# Reading a nanobody interface, substitution by substitution

The starting design is a nanobody modelled against the helices and an adjoining loop of a UPF0033 domain-containing protein from Pseudomonadota.

Target sequence: MAEHQLDLRGLKCPLPALRTRRALSSLAAGEVIVVDCTDPMAAIDIPHLIRETGDILAATARDGEVTRFRIRKA

Starting binder: QLQLVESGGGLVQAGGSLRLSCTASGSTELMGWFRQGPGKEREFVAYIWTSDGSTYYADSVKGRFTISRDNAKNTLYLQMNSLKSEDTAVYYCAAVSDDDEDAELVWGKGTRVTVSS

Computed backbone of the complex, before any changes:
Amino acid sequence: MAEHQLDLRGLKCPLPALRTRRALSSLAAGEVIVVDCTDPMAAIDIPHLIRETGDILAATARDGEVTRFRIRKA
Amino acid sequence: QLQLVESGGGLVQAGGSLRLSCTASGSTELMGWFRQGPGKEREFVAYIWTSDGSTYYADSVKGRFTISRDNAKNTLYLQMNSLKSEDTAVYYCAAVSDDDEDAELVWGKGTRVTVSS
């Protein structure tokens, strides 16, 4: 199963959500994308986006200022 | 190039209401409102997805502000109710064009809102 990486560190609201939505639209069902963000608003924006798209937010982790989202295309 | 023109700013008493408008010159994927108060950094207020109308609000305005869009007029609105002195700011319309592969945010020039106590 392919895993994609999307580095959005340094980007601020609403760009992390926009870039993530665009990336998800190109994935096939079951594919995974790992998204890295540093904007504190991403901890709110990304989960909200994933609820609206109907995809699966499989994991969220924080390492220092970086928040990493693991998202599976439904 | 996508252009954004805001209007509707002004002076209003606390507890009052005001509606901001922003007309876009082209197609957008996302539109939103940001604001910058005196001595503060620009902050997010609300955004709306053009495709399905999904909205998101900053906690500080949730329940008081409503973002909406008129697709036929390509116009974004921000209905601001129960205004507080801390809502005083320059409000900026922002958008991303749906054909911009770089996904760059375009900004309007801003419209000033002053809430007097």
């Amino acid at each position: 199963m392919a895993e994609h990486q999307l580095d959005l560190r340094g980007l601020k609201c609403p760009l992390p959500a926009l870039r993530t939505r665009r990336a998800l639209s190109s994935l096939a069902a079951g594919e995974v994308i790992v998204v890295d963000c540093t904007d504190p608003m991403a901890a709110i924006d990304i989960p909200h986006l994933i609820r609206e798209t109907g995809d699966i937010l499989a994991a969220t982790a924080r390492d220092g200022e970086v928040t990493r989202f693991r998202i599976r295309k439904a | 190039q996508l252009q954004l023109v805001e209007s509707g700013g002004g002076l209003v008493q606390a507890g009052g209401s005001l509606r901001l408008s922003c007309t876009a010159s082209g197609s957008t994927e996302l539109m939103g409102w940001f604001r910058q108060g005196p001595g503060k950094e620009r902050e997010f207020v609300a955004y709306i997805w053009t495709s399905d109308g999904s909205t998101y609000y900053a906690d500080s305005v949730k329940g008081r502000f409503t973002i909406s869009r008129d697709n036929a007029k390509n116009t974004l609105y921000l209905q601001m109710n129960s205004l507080k002195s801390e809502d005083t700011a320059v409000y900026y319309c922002a958008a991303v064009s749906d054909d911009d592969e770089d996904a760059e945010l375009v900004w309007g020039k801003g419209t000033r809102v002053t809430v007097s106590s």

Numbering runs sequentially along each chain, without an antibody scheme. Every structure and binding verdict here comes from computation rather than experiment.

Binder Leu30, Phe34, Tyr47 and Leu105 gather around target Pro14, while binder Trp49 lies against target Ala17, Leu18 and Arg21. Binder Glu29 and Asp52 form salt bridges with target Arg22 and Arg21, respectively. Each candidate is built from and compared with the best design so far, called the reference.

## A103G

Q: Is A103G something I'd regret ordering?

A: Not really; predicted binding is about the same. Binder Ala103 rests against target Arg19, which glycine only grazes. New contacts, from binder Glu101 to target Arg22 and binder Leu105 to target Leu15, may compensate. The reference stays.

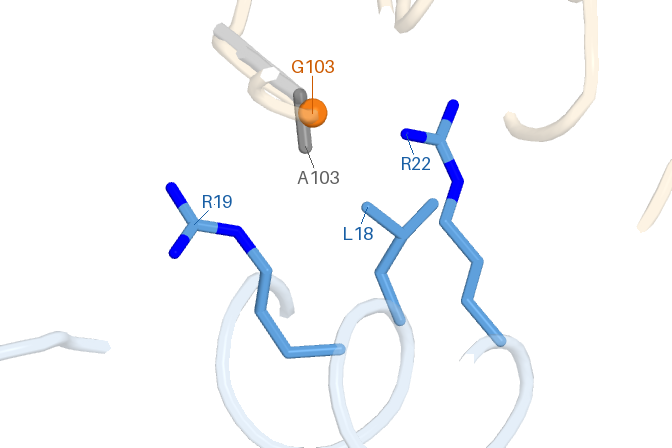
A103G, with the old side chain gray, the new residue orange, and target Leu18, Arg19 and Arg22 blue. Each close-up shows one of several predicted models, with close polar atoms joined by dashes; only those that persist from model to model count as bonds in the text.

## Y47R, W49Y and A103W

Q: What's the verdict on Y47R, W49Y and A103W?

A: Very unfavorable: much weaker predicted binding. The original residues cover target Pro14, Leu18 and Arg19, among others. The candidate has no reliable placement, and no single substitution can be blamed.

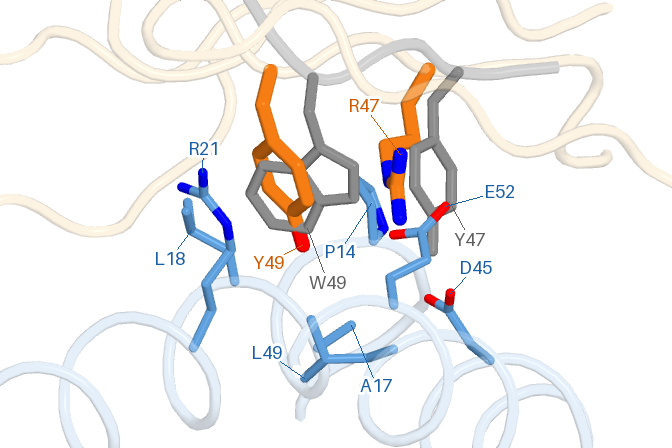
W49Y and Y47R near target Pro14, Leu18, Arg21 and Asp45.

## D102R

Q: Any binding benefit from D102R?

A: None; it's a predicted liability. The backbone hydrogen bond to target Arg19 survives, but binder Ser54 loses its bond to target Glu52. A positive charge may suit this arginine-rich surface poorly.

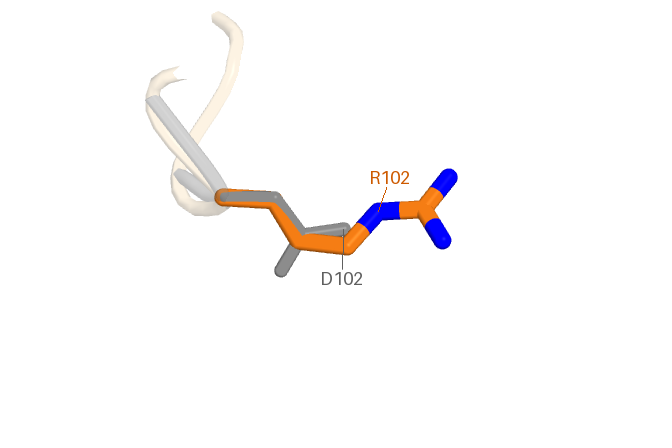
D102R, with no target residue near enough to draw.

## A103I

Q: What's the likely effect of A103I?

A: A predicted loss in binding. Alanine fits against target Arg19, whereas the isoleucine candidate cannot be placed with confidence. A branched side chain may need too much room.

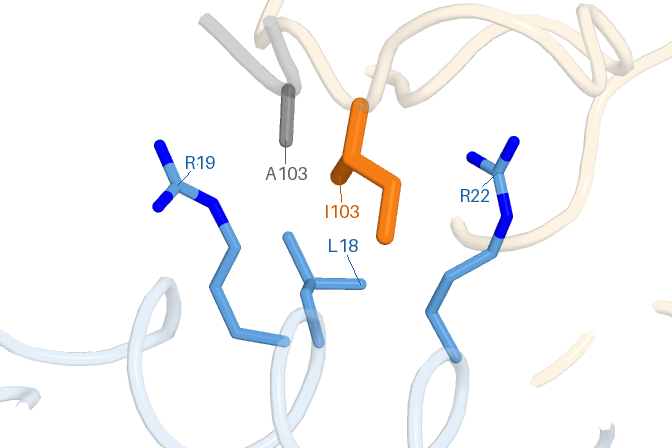
A103I beside target Leu18, Arg19 and Arg22.

## L30N, S54D and D98G

Q: What would you expect from L30N, S54D and D98G?

A: I'd expect far weaker binding. In the reference, binder Leu30 covers target Pro14 and Leu18, Ser54 bonds to target Glu52, and Asp98 skims target Arg22. The new pose is uncertain, so lost hydrophobic packing and repulsion between acids are only possibilities.

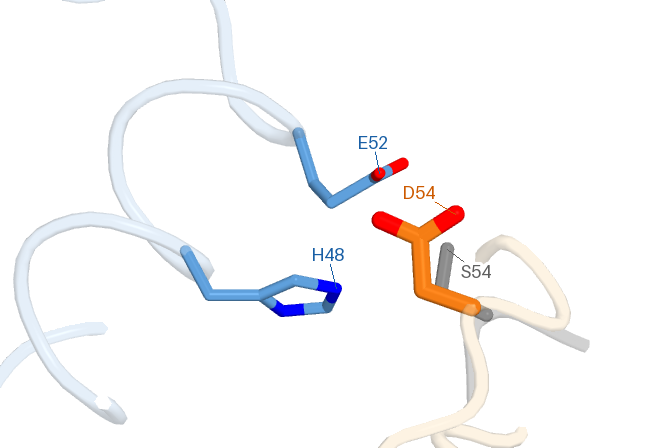
S54D laid onto the reference pose, near target His48 and Glu52.

## E29G, S51T and D98G

Q: How would E29G, S51T and D98G change engagement with the target?

A: They greatly weaken modelled engagement. Glycine cannot reproduce binder Glu29's salt bridge to target Arg22, and threonine might disturb Ser51's hydrogen bond to target Arg21. No dependable pose emerges to test either idea.

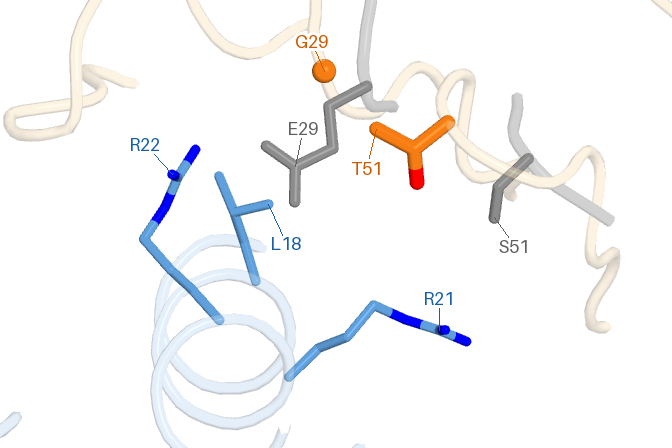
E29G and S51T beside target Leu18, Arg21 and Arg22.

## S54Y

Q: Would I regret ordering S54Y?

A: Probably; predicted binding gets worse. Serine's hydrogen bond to target Glu52 gives way to tyrosine packing against and bonding with target His48. Packing also grows elsewhere, so the contacts don't explain the decline.

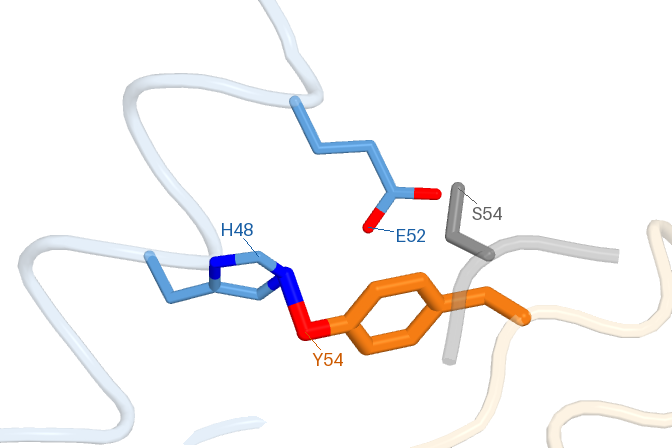
S54Y beside target His48 and Glu52.

## W49F, D52E and A103G

Q: What's the binding verdict on W49F, D52E and A103G?

A: Favorable: stronger predicted binding, making this the reference. Binder Phe49 keeps tryptophan's contacts with a smaller ring, binder Glu52 preserves the salt bridge to target Arg21, and Gly103 only brushes the surface.

Binder Glu29 now also pairs with target Arg21, while Tyr47 reaches target Ala17 and hydrogen-bonds to target Asp45. Binder Ser54, Tyr56 and Ser97 each lose a contact. A103G alone is neutral, suggesting that the other substitutions matter, but their shares cannot be separated.

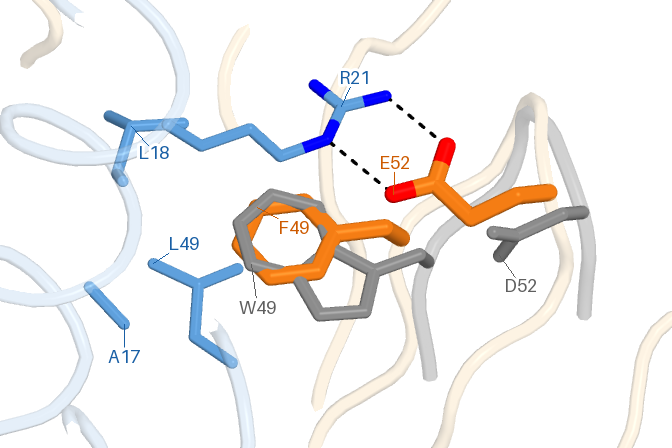
W49F and D52E beside target Ala17, Leu18, Arg21 and Leu49.

## F49Y

Q: Does binding benefit from F49Y?

A: No, it's a large predicted liability. Tyrosine hydrogen-bonds to the backbone of target Leu18 but gives up phenylalanine's packing on target Ala17 and Leu18. Accommodating the hydroxyl seems to cost the ring its hydrophobic seat.

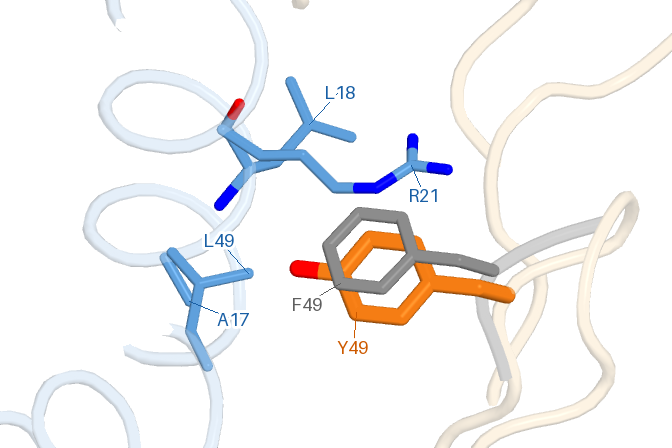
F49Y beside target Ala17, Leu18, Arg21 and Leu49.

## Y47H

Q: What is Y47H likely to do?

A: Reduce binding, the prediction says. Binder Tyr47 touches target Cys13, Pro14, Ala17 and Asp45, whereas histidine retains only Pro14. The smaller, more polar ring probably covers this patch less well.

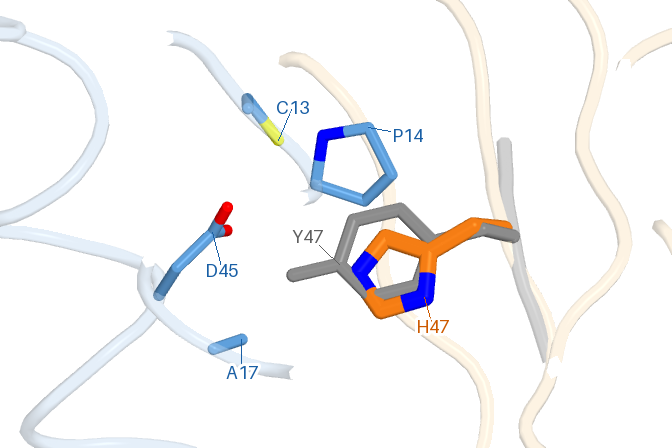
Y47H beside target Cys13, Pro14, Ala17 and Asp45.

## G103N

Q: What would you expect G103N to do to binding strength?

A: I'd expect it to weaken binding. Unlike glycine, asparagine presses against target Leu18 and Arg19 and bonds to Arg22. However, binder Glu101 and Asp102 lose their backbone hydrogen bonds to those arginines, apparently a poor trade.

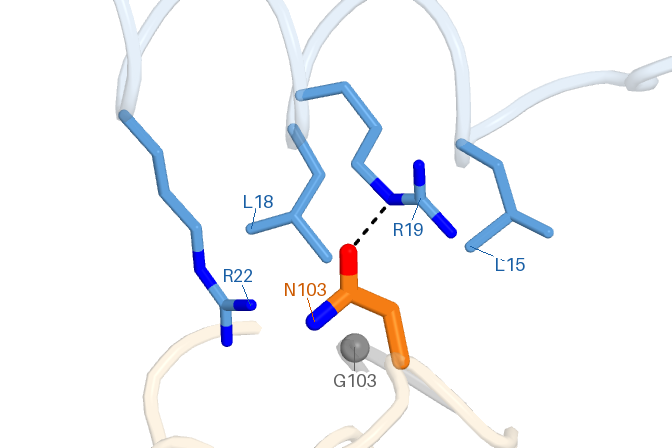
G103N beside target Leu15, Leu18, Arg19 and Arg22.

## D98P and D102E

Q: How would D98P and D102E alter engagement?

A: They strengthen computed engagement, and both enter the reference. Binder Pro98 grazes target Arg22 where aspartate has no steady contact, and Glu102 keeps the backbone bond to target Arg19. These contacts explain little, though proline may stiffen the loop.

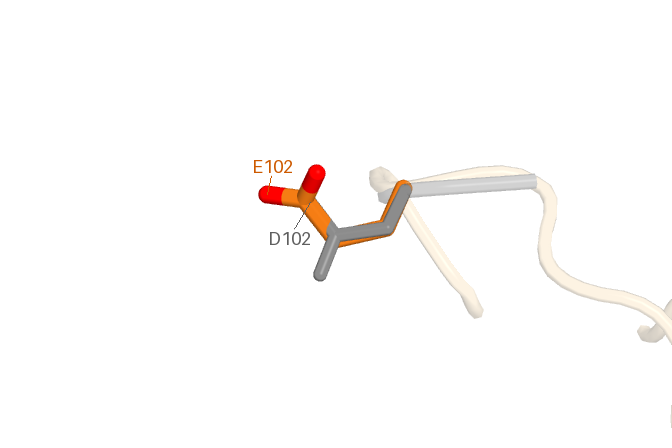
D102E, with no target residue near enough to draw.

## Y47F

Q: Is Y47F an order I'd regret?

A: No, it improves predicted binding and joins the reference. The ring still covers target Cys13, Pro14 and Ala17 but loses its contact and hydrogen bond with target Asp45. That bond may not repay the cost of stripping water from the hydroxyl and the acid.

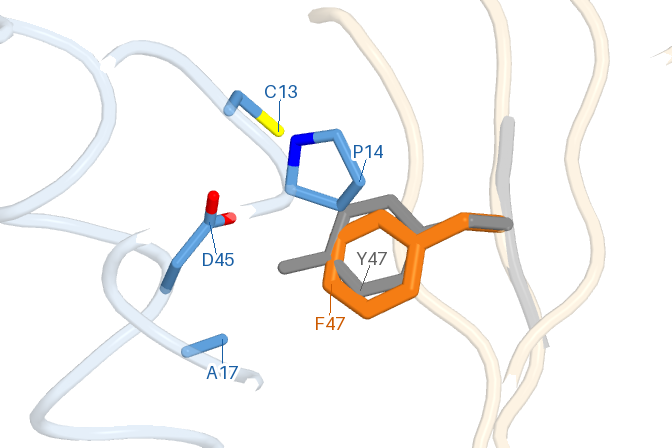
Y47F beside target Cys13, Pro14, Ala17 and Asp45.

## F49N, S51R and Y56F

Q: What's the verdict on F49N, S51R and Y56F?

A: Unfavorable: far weaker predicted binding. In the reference, binder Phe49 and Tyr56 both touch target Leu49, and Ser51 skims target Arg21. No trustworthy pose results; losing a hydrophobic ring and setting arginine near arginine are plausible causes.

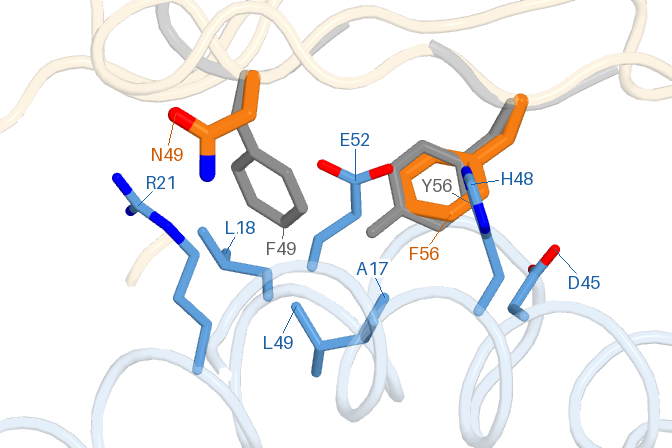
Y56F and F49N laid onto the reference pose, near target Leu18, Arg21, His48 and Leu49.

## F49Y, E52D and Y56L

Q: Any benefit from F49Y, E52D and Y56L?

A: None; predicted binding falls sharply. Binder Asp52 still pairs with target Arg21, but binder Glu29 no longer does. Binder Tyr49 packs only against that arginine, and Leu56 misses target Leu49. The tyrosine, already harmful alone, is a likely contributor.

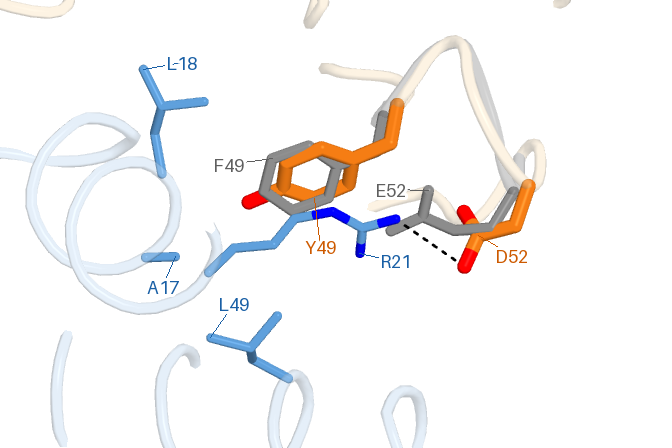
F49Y and E52D beside target Ala17, Leu18, Arg21 and Leu49.

## F47Y, S51R and E52T

Q: What's the likely effect of F47Y, S51R and E52T?

A: A large predicted loss. Binder Tyr47 regains its bond to target Asp45, but Arg51 finds no steady partner. Target Arg21 loses its salt bridges to binder positions 29 and 52, which may account for much of the decline.

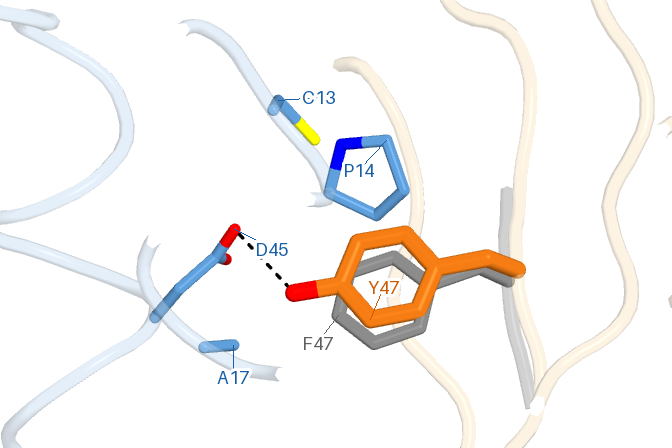
F47Y beside target Cys13, Pro14, Ala17 and Asp45.

## F47I and F49I

Q: What should I expect from F47I and F49I?

A: Expect much weaker binding. The two binder rings span the patch from target Pro14 to Leu18, and with isoleucines the placement becomes uncertain. Isoleucine is also hydrophobic, so ring shape and reach probably matter.

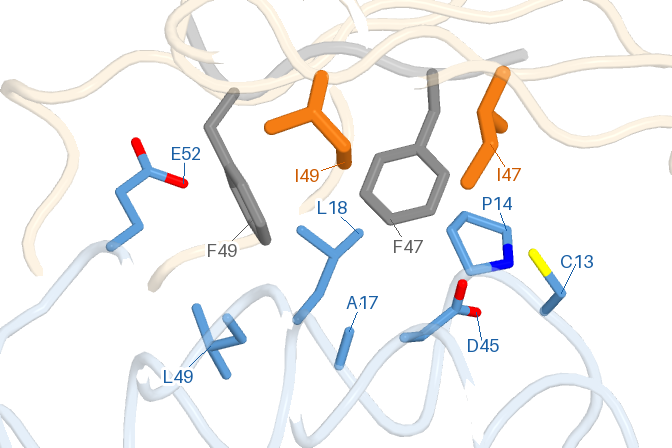
F47I and F49I near target Pro14, Ala17, Leu18 and Leu49.

## E29D and F49V

Q: How would E29D and F49V affect engagement?

A: They severely weaken modelled engagement, leaving no convincing pose. Binder Glu29 bridges target Arg21 and Arg22, while Phe49 reaches target Ala17, Leu18 and Leu49. Both replacements are shorter and may fall short of these partners.

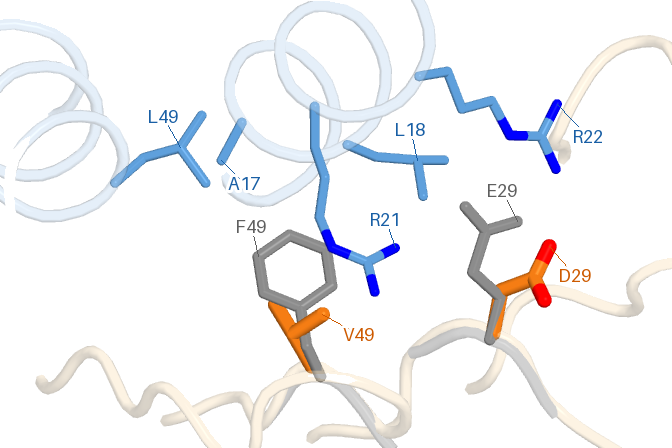
E29D and F49V laid onto the reference pose, near target Leu18, Arg21 and Arg22.

## F47Y and F49Y

Q: Would I regret ordering F47Y and F49Y?

A: Probably; predicted binding gets far worse. Both rings lose target Ala17, and binder Tyr49 also loses target Leu49. New hydrogen bonds from binder Ser51 and Tyr56 apparently cannot replace that packing.

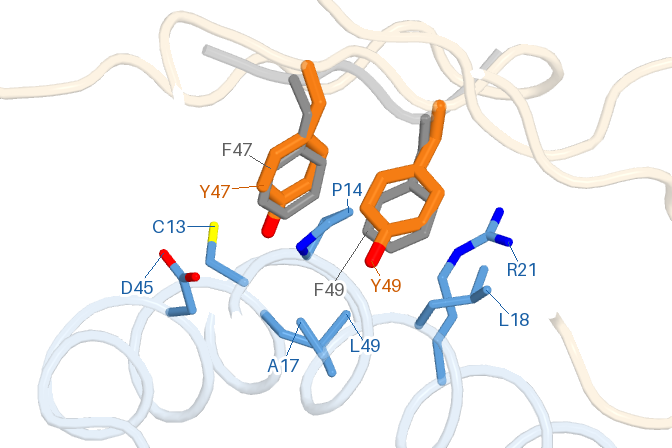
F49Y and F47Y near target Pro14, Ala17, Leu18 and Leu49.

## What this target wants

The best design carries Y47F, W49F, D52E, D98P, D102E and A103G. It is predicted to bind far better than the start, with a confidently modelled interface.

Final binder: QLQLVESGGGLVQAGGSLRLSCTASGSTELMGWFRQGPGKEREFVAFIFTSEGSTYYADSVKGRFTISRDNAKNTLYLQMNSLKSEDTAVYYCAAVSPDDEEGELVWGKGTRVTVSS

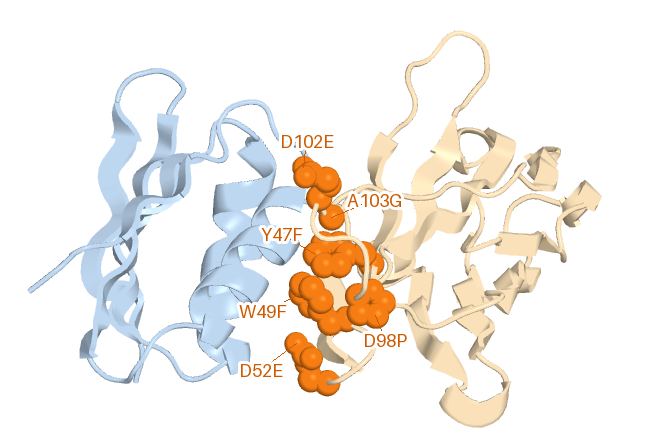
The final complex, with target pale blue, binder pale orange and substituted side chains as orange spheres.

The predictions favor phenylalanine at binder positions 47 and 49, covering target Cys13, Pro14, Ala17, Leu18 and Leu49, with binder Leu30 and Tyr56 packing alongside. They also favor designs with glutamates at binder positions 29 and 52, both pairing with target Arg21 and the former also with Arg22. The binder loop at 97–103 does best when it keeps its backbone hydrogen bonds to target Arg19 and Arg22, with glycine or alanine at binder position 103.

On the binder, the predictions argue against hydroxyls on the two central rings, especially at 49, and against non-aromatic replacements for them. They also disfavor tyrosine at 54, bulk at 103 and added positive charge near the target's arginines.